# Reshaping a Minibinder for a Bacillales Protein, One Swap at a Time

The target was a peptidase propeptide and YPEB domain-containing protein from Bacillales, possibly a single domain of it. Its site comprised several strands with neighboring loops and helical residues.

Target sequence: MVNPTYSQRITIEQAMQIASKQIPGEVIHVDLDMDNGLLVYEVFISTAEGGVFEVDINVKTGVIEDIDQESSMFFNT

Starting minibinder, 73 residues: SNAELRRNARDFIDMYQRFVPLIRELAKVMPKIARGLIQSTKDLLRKYARMVEDPTELLDLIAQLDAIEAGIQ

In silico complex, binder last:
Amino acid sequence: MVNPTYSQRITIEQAMQIASKQIPGEVIHVDLDMDNGLLVYEVFISTAEGGVFEVDINVKTGVIEDIDQESSMFFNT
Amino acid sequence: SNAELRRNARDFIDMYQRFVPLIRELAKVMPKIARGLIQSTKDLLRKYARMVEDPTELLDLIAQLDAIEAGIQ
Repeated sequence: MVNPTYSQRITIEQAMQIASKQIPGEVIHVDLDMDNGLLVYEVFISTAEGGVFEVDINVKTGVIEDIDQESSMFFNT
Repeated sequence: SNAELRRNARDFIDMYQRFVPLIRELAKVMPKIARGLIQSTKDLLRKYARMVEDPTELLDLIAQLDAIEAGIQ
């Protein structure tokens, strides 16, 4: 059951949708992180151009807090 | 400081207790993504479990994540 009016938290699925709207590509990984009391989803998106972007989404508000291009080293075996 | 680590661990435990049901639901629809999230989450919980005096709640969260992961084919 979804109750977005009473929830102060974005679901993991919603975060993936928000990130994909901003950076078109395939979500390949999601992490949850806390930095200085700020809770963020870290959504990793692989783009057609070959880049991997990390989109940090505020868990409470859904606001994109940061976007960084990541080193591909984390996603190579 | 130890006081900061304990407060951060308490906040971390509270956060993941609320997120475990969401991870469980994610596992039903996106099992590959859920498995990755479970693994990274367990690694972090284990790190905190080694740093606190009473890791009981952290180990319980790890056990809950293990159960979700075991249900994924």

All structures and binding outcomes were predicted from modeled complexes, not measured. Each round compared one swap in the binder with the parent sequence, meaning the best design so far, and only improvements were carried forward.

## 1. Glutamate in place of Asp11

Glutamate in place of Asp11 was modeled, and it appeared to leave binding essentially unaffected. The swap lengthened an acidic side chain in the binder's first helix. Neither design had a reliable position on the target, and the parent sequence stayed.

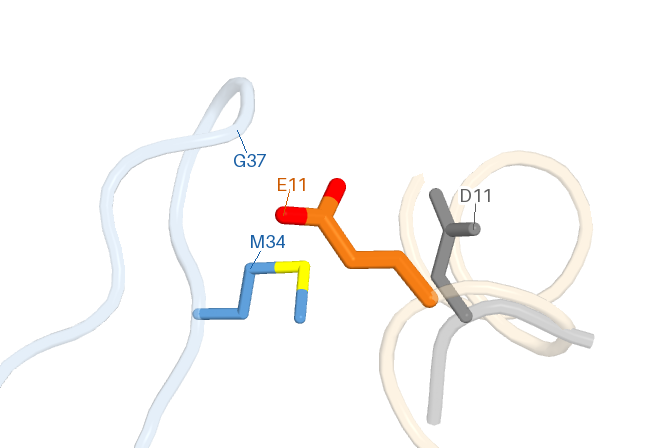
Glutamate (orange) in place of binder Asp11 (gray), with target Met34 and Gly37 (blue). Dashes in these pictures mark polar contacts in a single prediction; a bond that most other predictions lack is treated as absent in the text.

## 2. Aspartate in place of Ile33

With aspartate in place of Ile33, binding was predicted to weaken. Charge replaced a hydrophobic group in the second helix, which could be costly if buried, but neither model was dependable enough to tell.

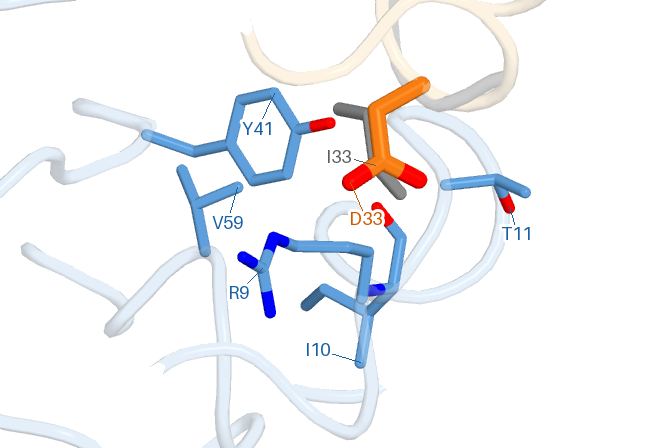
Aspartate in place of Ile33, with the parent overlaid on the new pose and target Arg9, Ile10 and Tyr41 shown.

## 3. Glutamine in place of Leu37

Glutamine in place of Leu37 likely disfavored complex formation, by prediction. This second-helix position may have needed a nonpolar side chain, although the binder's placement remained uncertain.

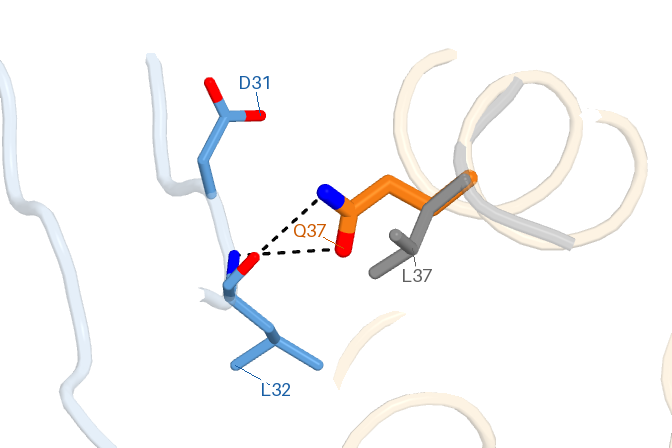
Glutamine in place of Leu37, with the parent overlaid on the new pose and target Asp31 and Leu32 shown.

## 4. Glutamine in place of Arg18

With glutamine in place of Arg18, predicted engagement remained about steady. The first-helix glutamine hydrogen-bonded to target Arg9, but the parent sequence offered no trustworthy contacts for comparison. The swap was not kept.

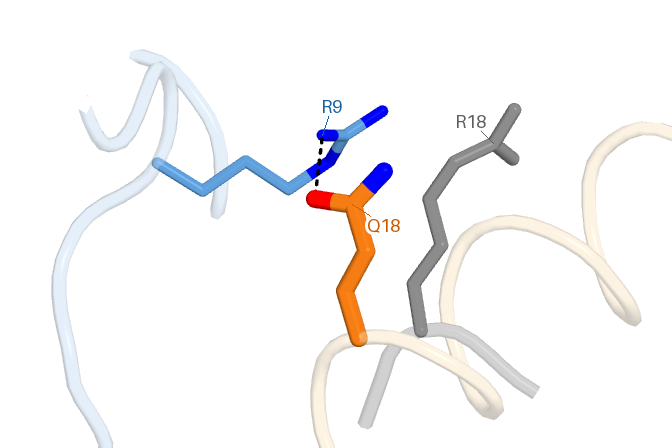
Glutamine in place of Arg18, with target Arg9.

## 5. Leucine in place of Phe19

Here leucine in place of Phe19 was examined, and computed binding diminished. Hydrophobic character alone seemed insufficient at this first-helix position, though neither complex was well defined.

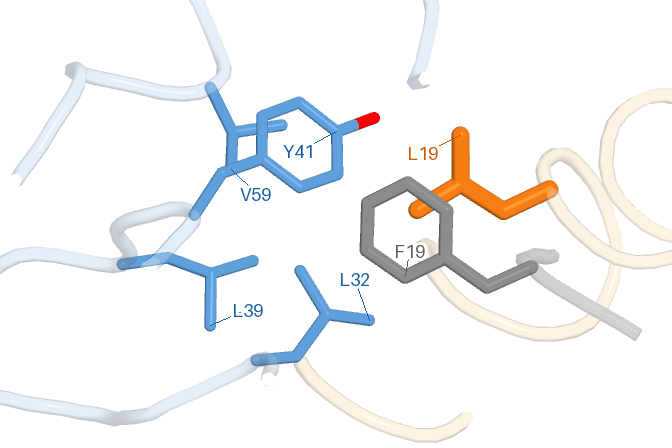
Leucine in place of Phe19, with target Leu32, Leu39, Tyr41 and Val59.

## 6. Threonine in place of Ile33

Threonine in place of Ile33 appeared to impair modeled binding. Threonine kept isoleucine's branching but was smaller and more polar. As with aspartate, lost hydrophobic surface was a possible cause, with no reliable contacts to confirm it.

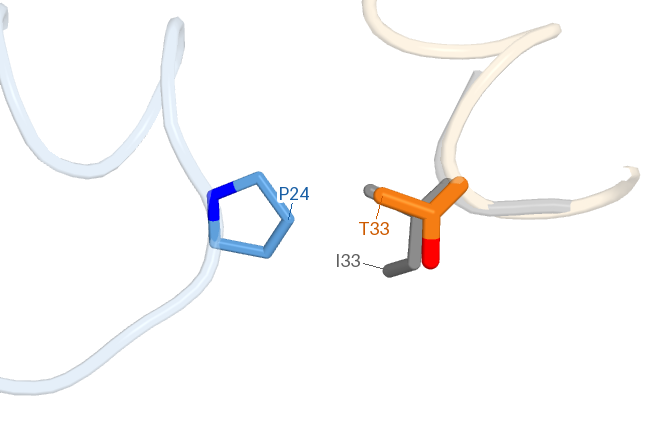
Threonine in place of Ile33, with the parent overlaid on the new pose and target Pro24 shown.

## 7. Glutamine in place of Phe12

When glutamine was put in place of Phe12, binding was expected to weaken. A polar amide may have been a poor substitute for this nonpolar first-helix ring, but the docking was too uncertain to say.

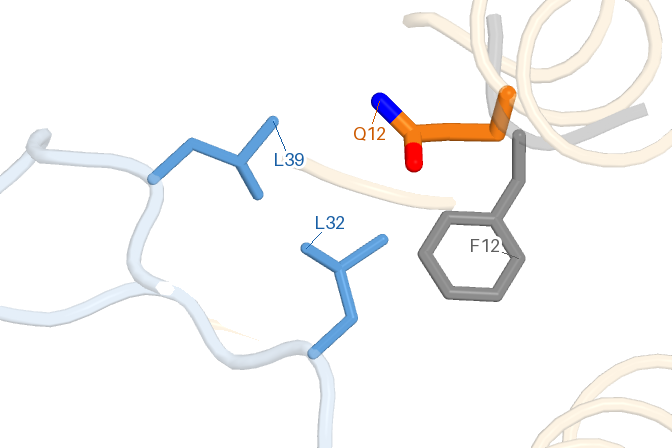
Glutamine in place of Phe12, with the parent overlaid on the new pose and target Leu32 and Leu39 shown.

## 8. Tyrosine in place of Leu37

Tyrosine in place of Leu37 was predicted to disfavor complex formation. Contacts remained unresolved, but together with glutamine, the result suggested a preference for a compact, wholly nonpolar side chain.

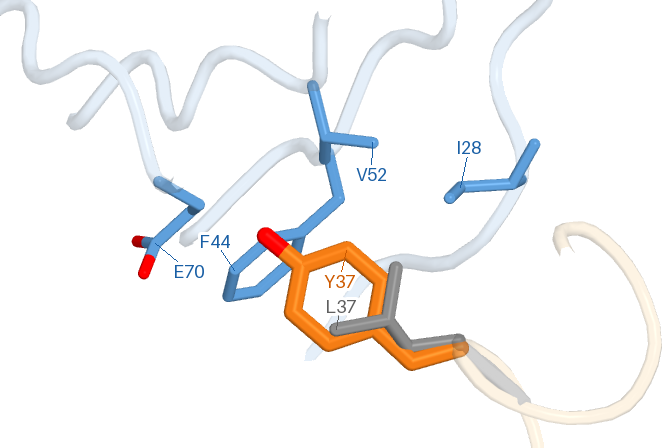
Tyrosine in place of Leu37, with the parent overlaid on the new pose and target Ile28, Phe44 and Val52 shown.

## 9. Tyrosine in place of Ile23

With tyrosine in place of Ile23, modeled engagement faded. A bulky ring on the first helix might have disturbed the binder's own packing, though no dependable interface was available to explain the loss.

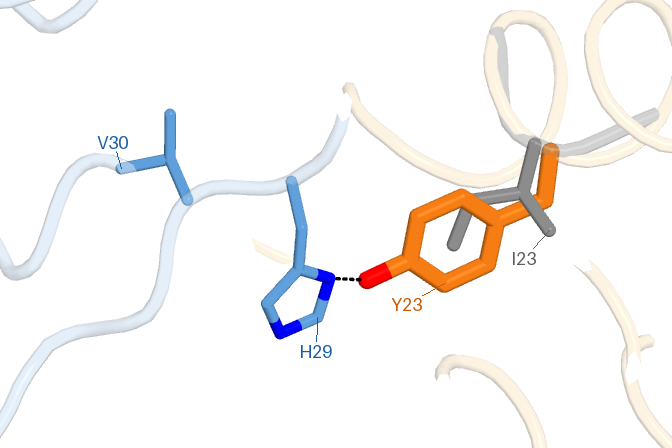
Tyrosine in place of Ile23, with the parent overlaid on the new pose and target His29 and Val30 shown.

## 10. Methionine in place of Arg18

This round examined methionine in place of Arg18, and predicted binding was largely unaffected. Removing the positive charge left the binder without a settled placement, and the parent sequence stood.

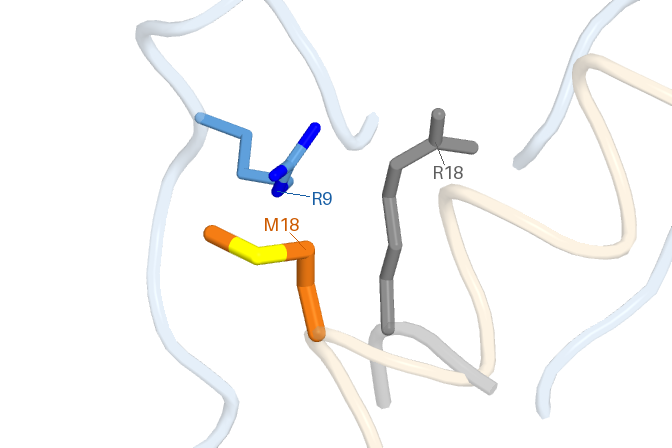
Methionine in place of Arg18, with target Arg9.

## 11. Histidine in place of Phe19

Histidine in place of Phe19 was modeled, and it appeared to impair binding. Histidine offered a ring and leucine had offered hydrophobicity, so the position perhaps needed both. The structures were too uncertain to check this.

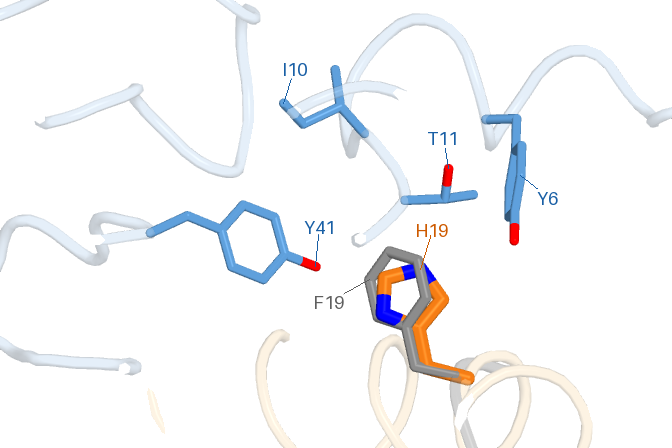
Histidine in place of Phe19, with the parent overlaid on the new pose and target Tyr6, Ile10 and Tyr41 shown.

## 12. Alanine in place of Ser40

With alanine in place of Ser40, the hold on the target was predicted to weaken. The swap removed a second-helix hydroxyl and possibly its hydrogen bonds, although neither model established a partner.

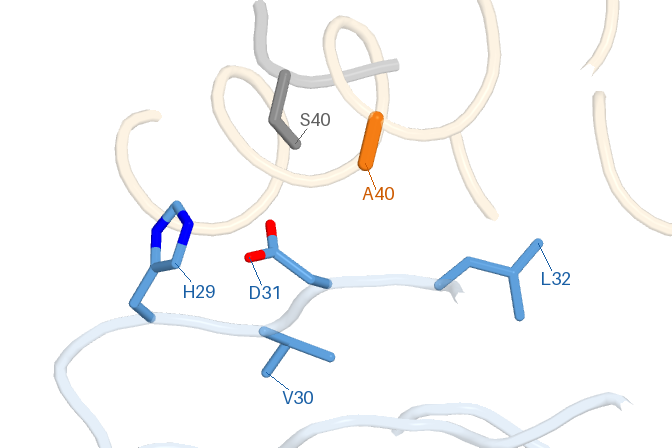
Alanine in place of Ser40, with target His29, Val30, Asp31 and Leu32.

## 13. Tryptophan in place of Ile33

Tryptophan in place of Ile33 likely disfavored the modeled complex. Placement was again unreliable, but with charged, polar and large aromatic replacements all faring worse, size seemed to matter alongside hydrophobicity.

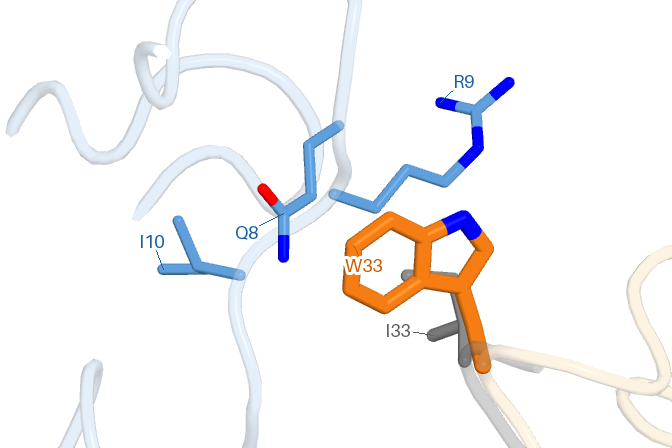
Tryptophan in place of Ile33, with the parent overlaid on the new pose and target Gln8, Arg9 and Ile10 shown.

## 14. Threonine in place of Tyr16

With threonine in place of Tyr16, predicted engagement intensified, and this variant became the parent sequence. The binder now took a defined position, yet the first-helix threonine made no consistent contact with the target. Direct contacts therefore did not explain the gain. Tyrosine's bulk may have obstructed docking or the packing of the binder's helices.

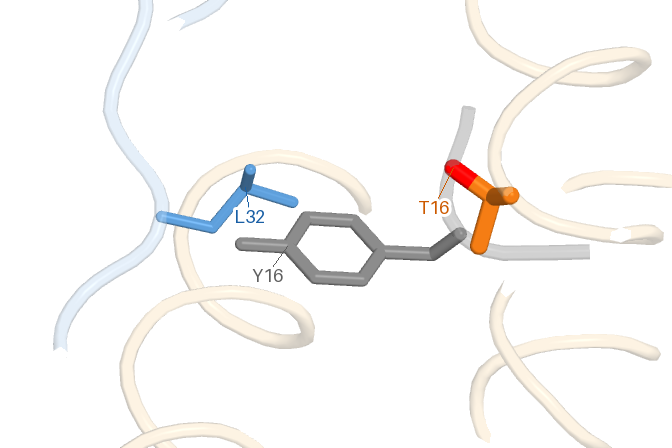
Threonine in place of Tyr16, with target Leu32.

## 15. Glutamate in place of Arg18

Here glutamate in place of Arg18 was examined, and computed binding stayed about the same. Arginine had rested against target Arg9, bringing like charges together, whereas glutamate formed a salt bridge with it. The contacts did not explain why that pairing brought no clear benefit, and the swap was set aside.

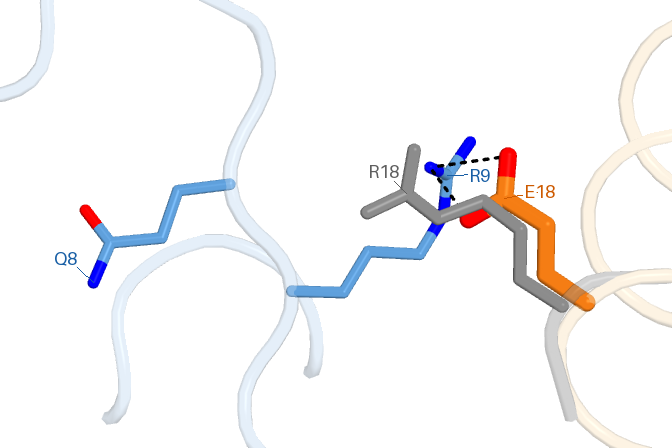
Glutamate in place of Arg18, with target Gln8 and Arg9.

## 16. Threonine in place of Met15

Threonine in place of Met15 appeared to leave modeled binding unaffected, so the parent sequence stayed. The first-helix methionine had touched target Leu39 and Lys60. Threonine lay against target Leu39 and Arg9, hydrogen-bonding to the latter.

Elsewhere, binder Asp11 gained salt bridges with target Arg9 and Lys60, and binder Leu44 shifted from target Leu32 to Met34. Binder Leu37 lost its backbone hydrogen bond to target Val30, so gains and losses may have canceled.

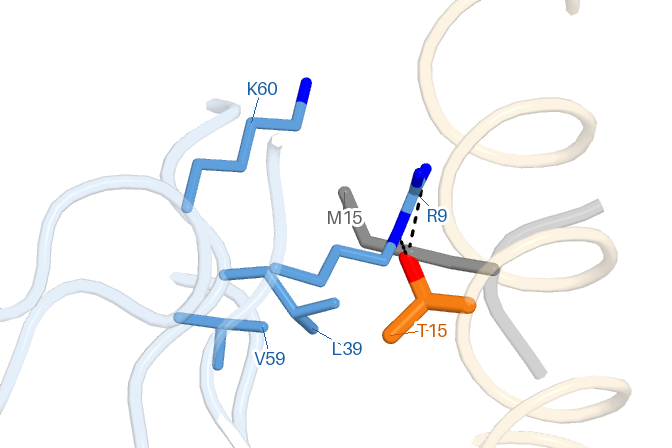
Threonine in place of Met15, with target Arg9, Leu39, Val59 and Lys60.

## 17. Leucine in place of Phe12

When leucine was put in place of Phe12, binding was predicted to strengthen, and the swap was kept. Phenylalanine had pressed against target Met34 and Leu39, while leucine only grazed these and target Leu32. Meanwhile, binder Asp11 gained a salt bridge with target Lys60, and binder Leu44 reached target Met34.

A smaller side chain may have let its neighbors settle onto the target. Glutamine's poorer showing, albeit in an earlier parent, suggested that it also had to stay nonpolar.

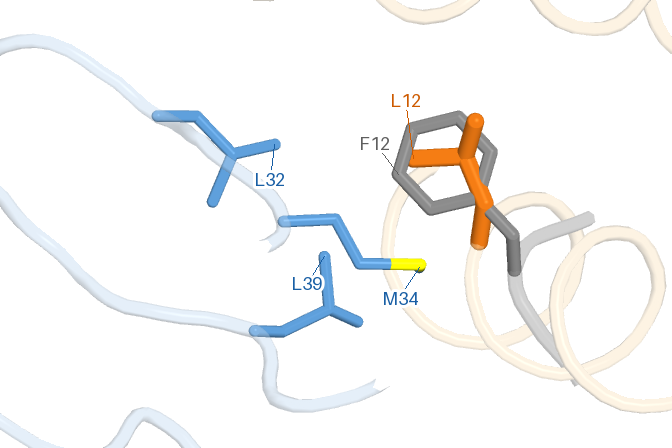
Leucine in place of Phe12, with target Leu32, Met34 and Leu39.

## 18. Threonine in place of Met15

Threonine in place of Met15 was now predicted to favor complex formation, and it joined the parent sequence. Methionine had contacted target Leu39 and Val59. Threonine kept the Leu39 contact and hydrogen-bonded to target Arg9, while binder Phe19 lost touch with target Ile12.

Unlike in round 16, the backbone bond to target Val30 was not lost. Binder Leu12, one helical turn away, was the only difference between those parents and may have let threonine fit at less cost.

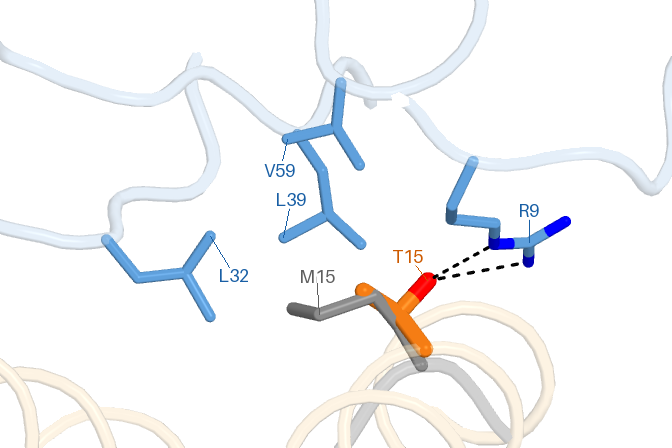
Threonine in place of Met15, with target Arg9, Leu32, Leu39 and Val59.

## 19. Glutamate in place of Arg18

With glutamate in place of Arg18, predicted engagement intensified, and the swap was kept. A salt bridge again replaced the like-charge encounter with target Arg9, but this time glutamate also hydrogen-bonded to target Ser7. Binder Leu12 and Thr15, both absent in round 15, may have positioned it better against this loop.

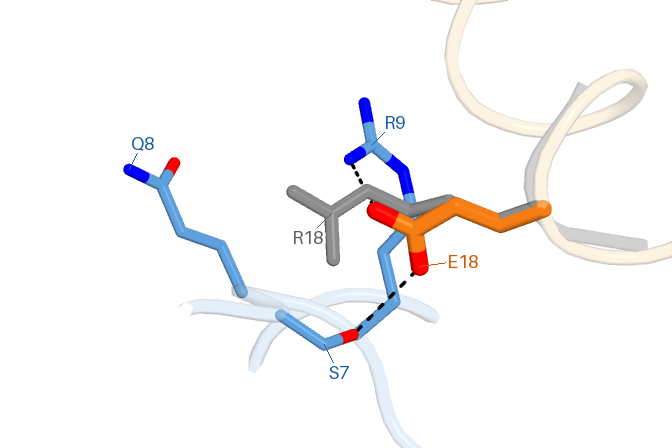
Glutamate in place of Arg18, with target Ser7, Gln8 and Arg9.

## What the target wanted from a binder

The best design came from round 19 and combined Leu12, Thr15, Thr16 and Glu18. Its predicted binding was far better than that of the start, and its interface was modeled with confidence.

Final sequence: SNAELRRNARDLIDTTQEFVPLIRELAKVMPKIARGLIQSTKDLLRKYARMVEDPTELLDLIAQLDAIEAGIQ

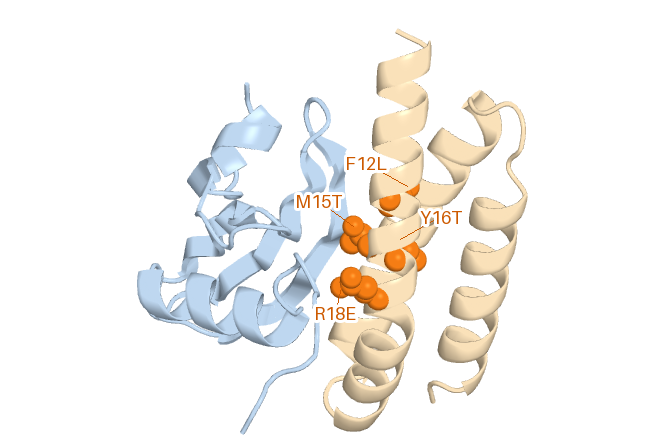
The final complex, with the target pale blue, the binder pale orange and side chains that differ from the start as orange spheres.

On the binder's first helix, the predictions favored acidic and small polar side chains facing the target's basic loop residues. Asp11 paired with target Arg9 and Lys60, Thr15 bonded to target Arg9, and Glu18 engaged target Ser7 and Arg9. Thr15 and Glu18 helped only in parents already carrying the smaller Leu12 alongside Thr16. A nonpolar ring suited position 19, against target Leu32 and Tyr41.

On the second helix, they favored medium-sized aliphatic residues along the target's strand: Ile33 against target Val27 and Val30, and Leu37 against target Ile12 and Val30 through Leu32, with a backbone bond to Val30. Binder Ser40 added hydrogen bonds to target Asp31 and the Leu32 backbone. Binder Asn8, Leu22, Met30, Leu44 and Tyr48 completed the interface but were never varied.

Judging from the uncertainly placed starting design, the predictions argued against polar or bulky aromatic residues at binder positions 33 and 37, glutamine at 12, leucine or histidine at 19, tyrosine at 16 or 23, and losing the hydroxyl at 40.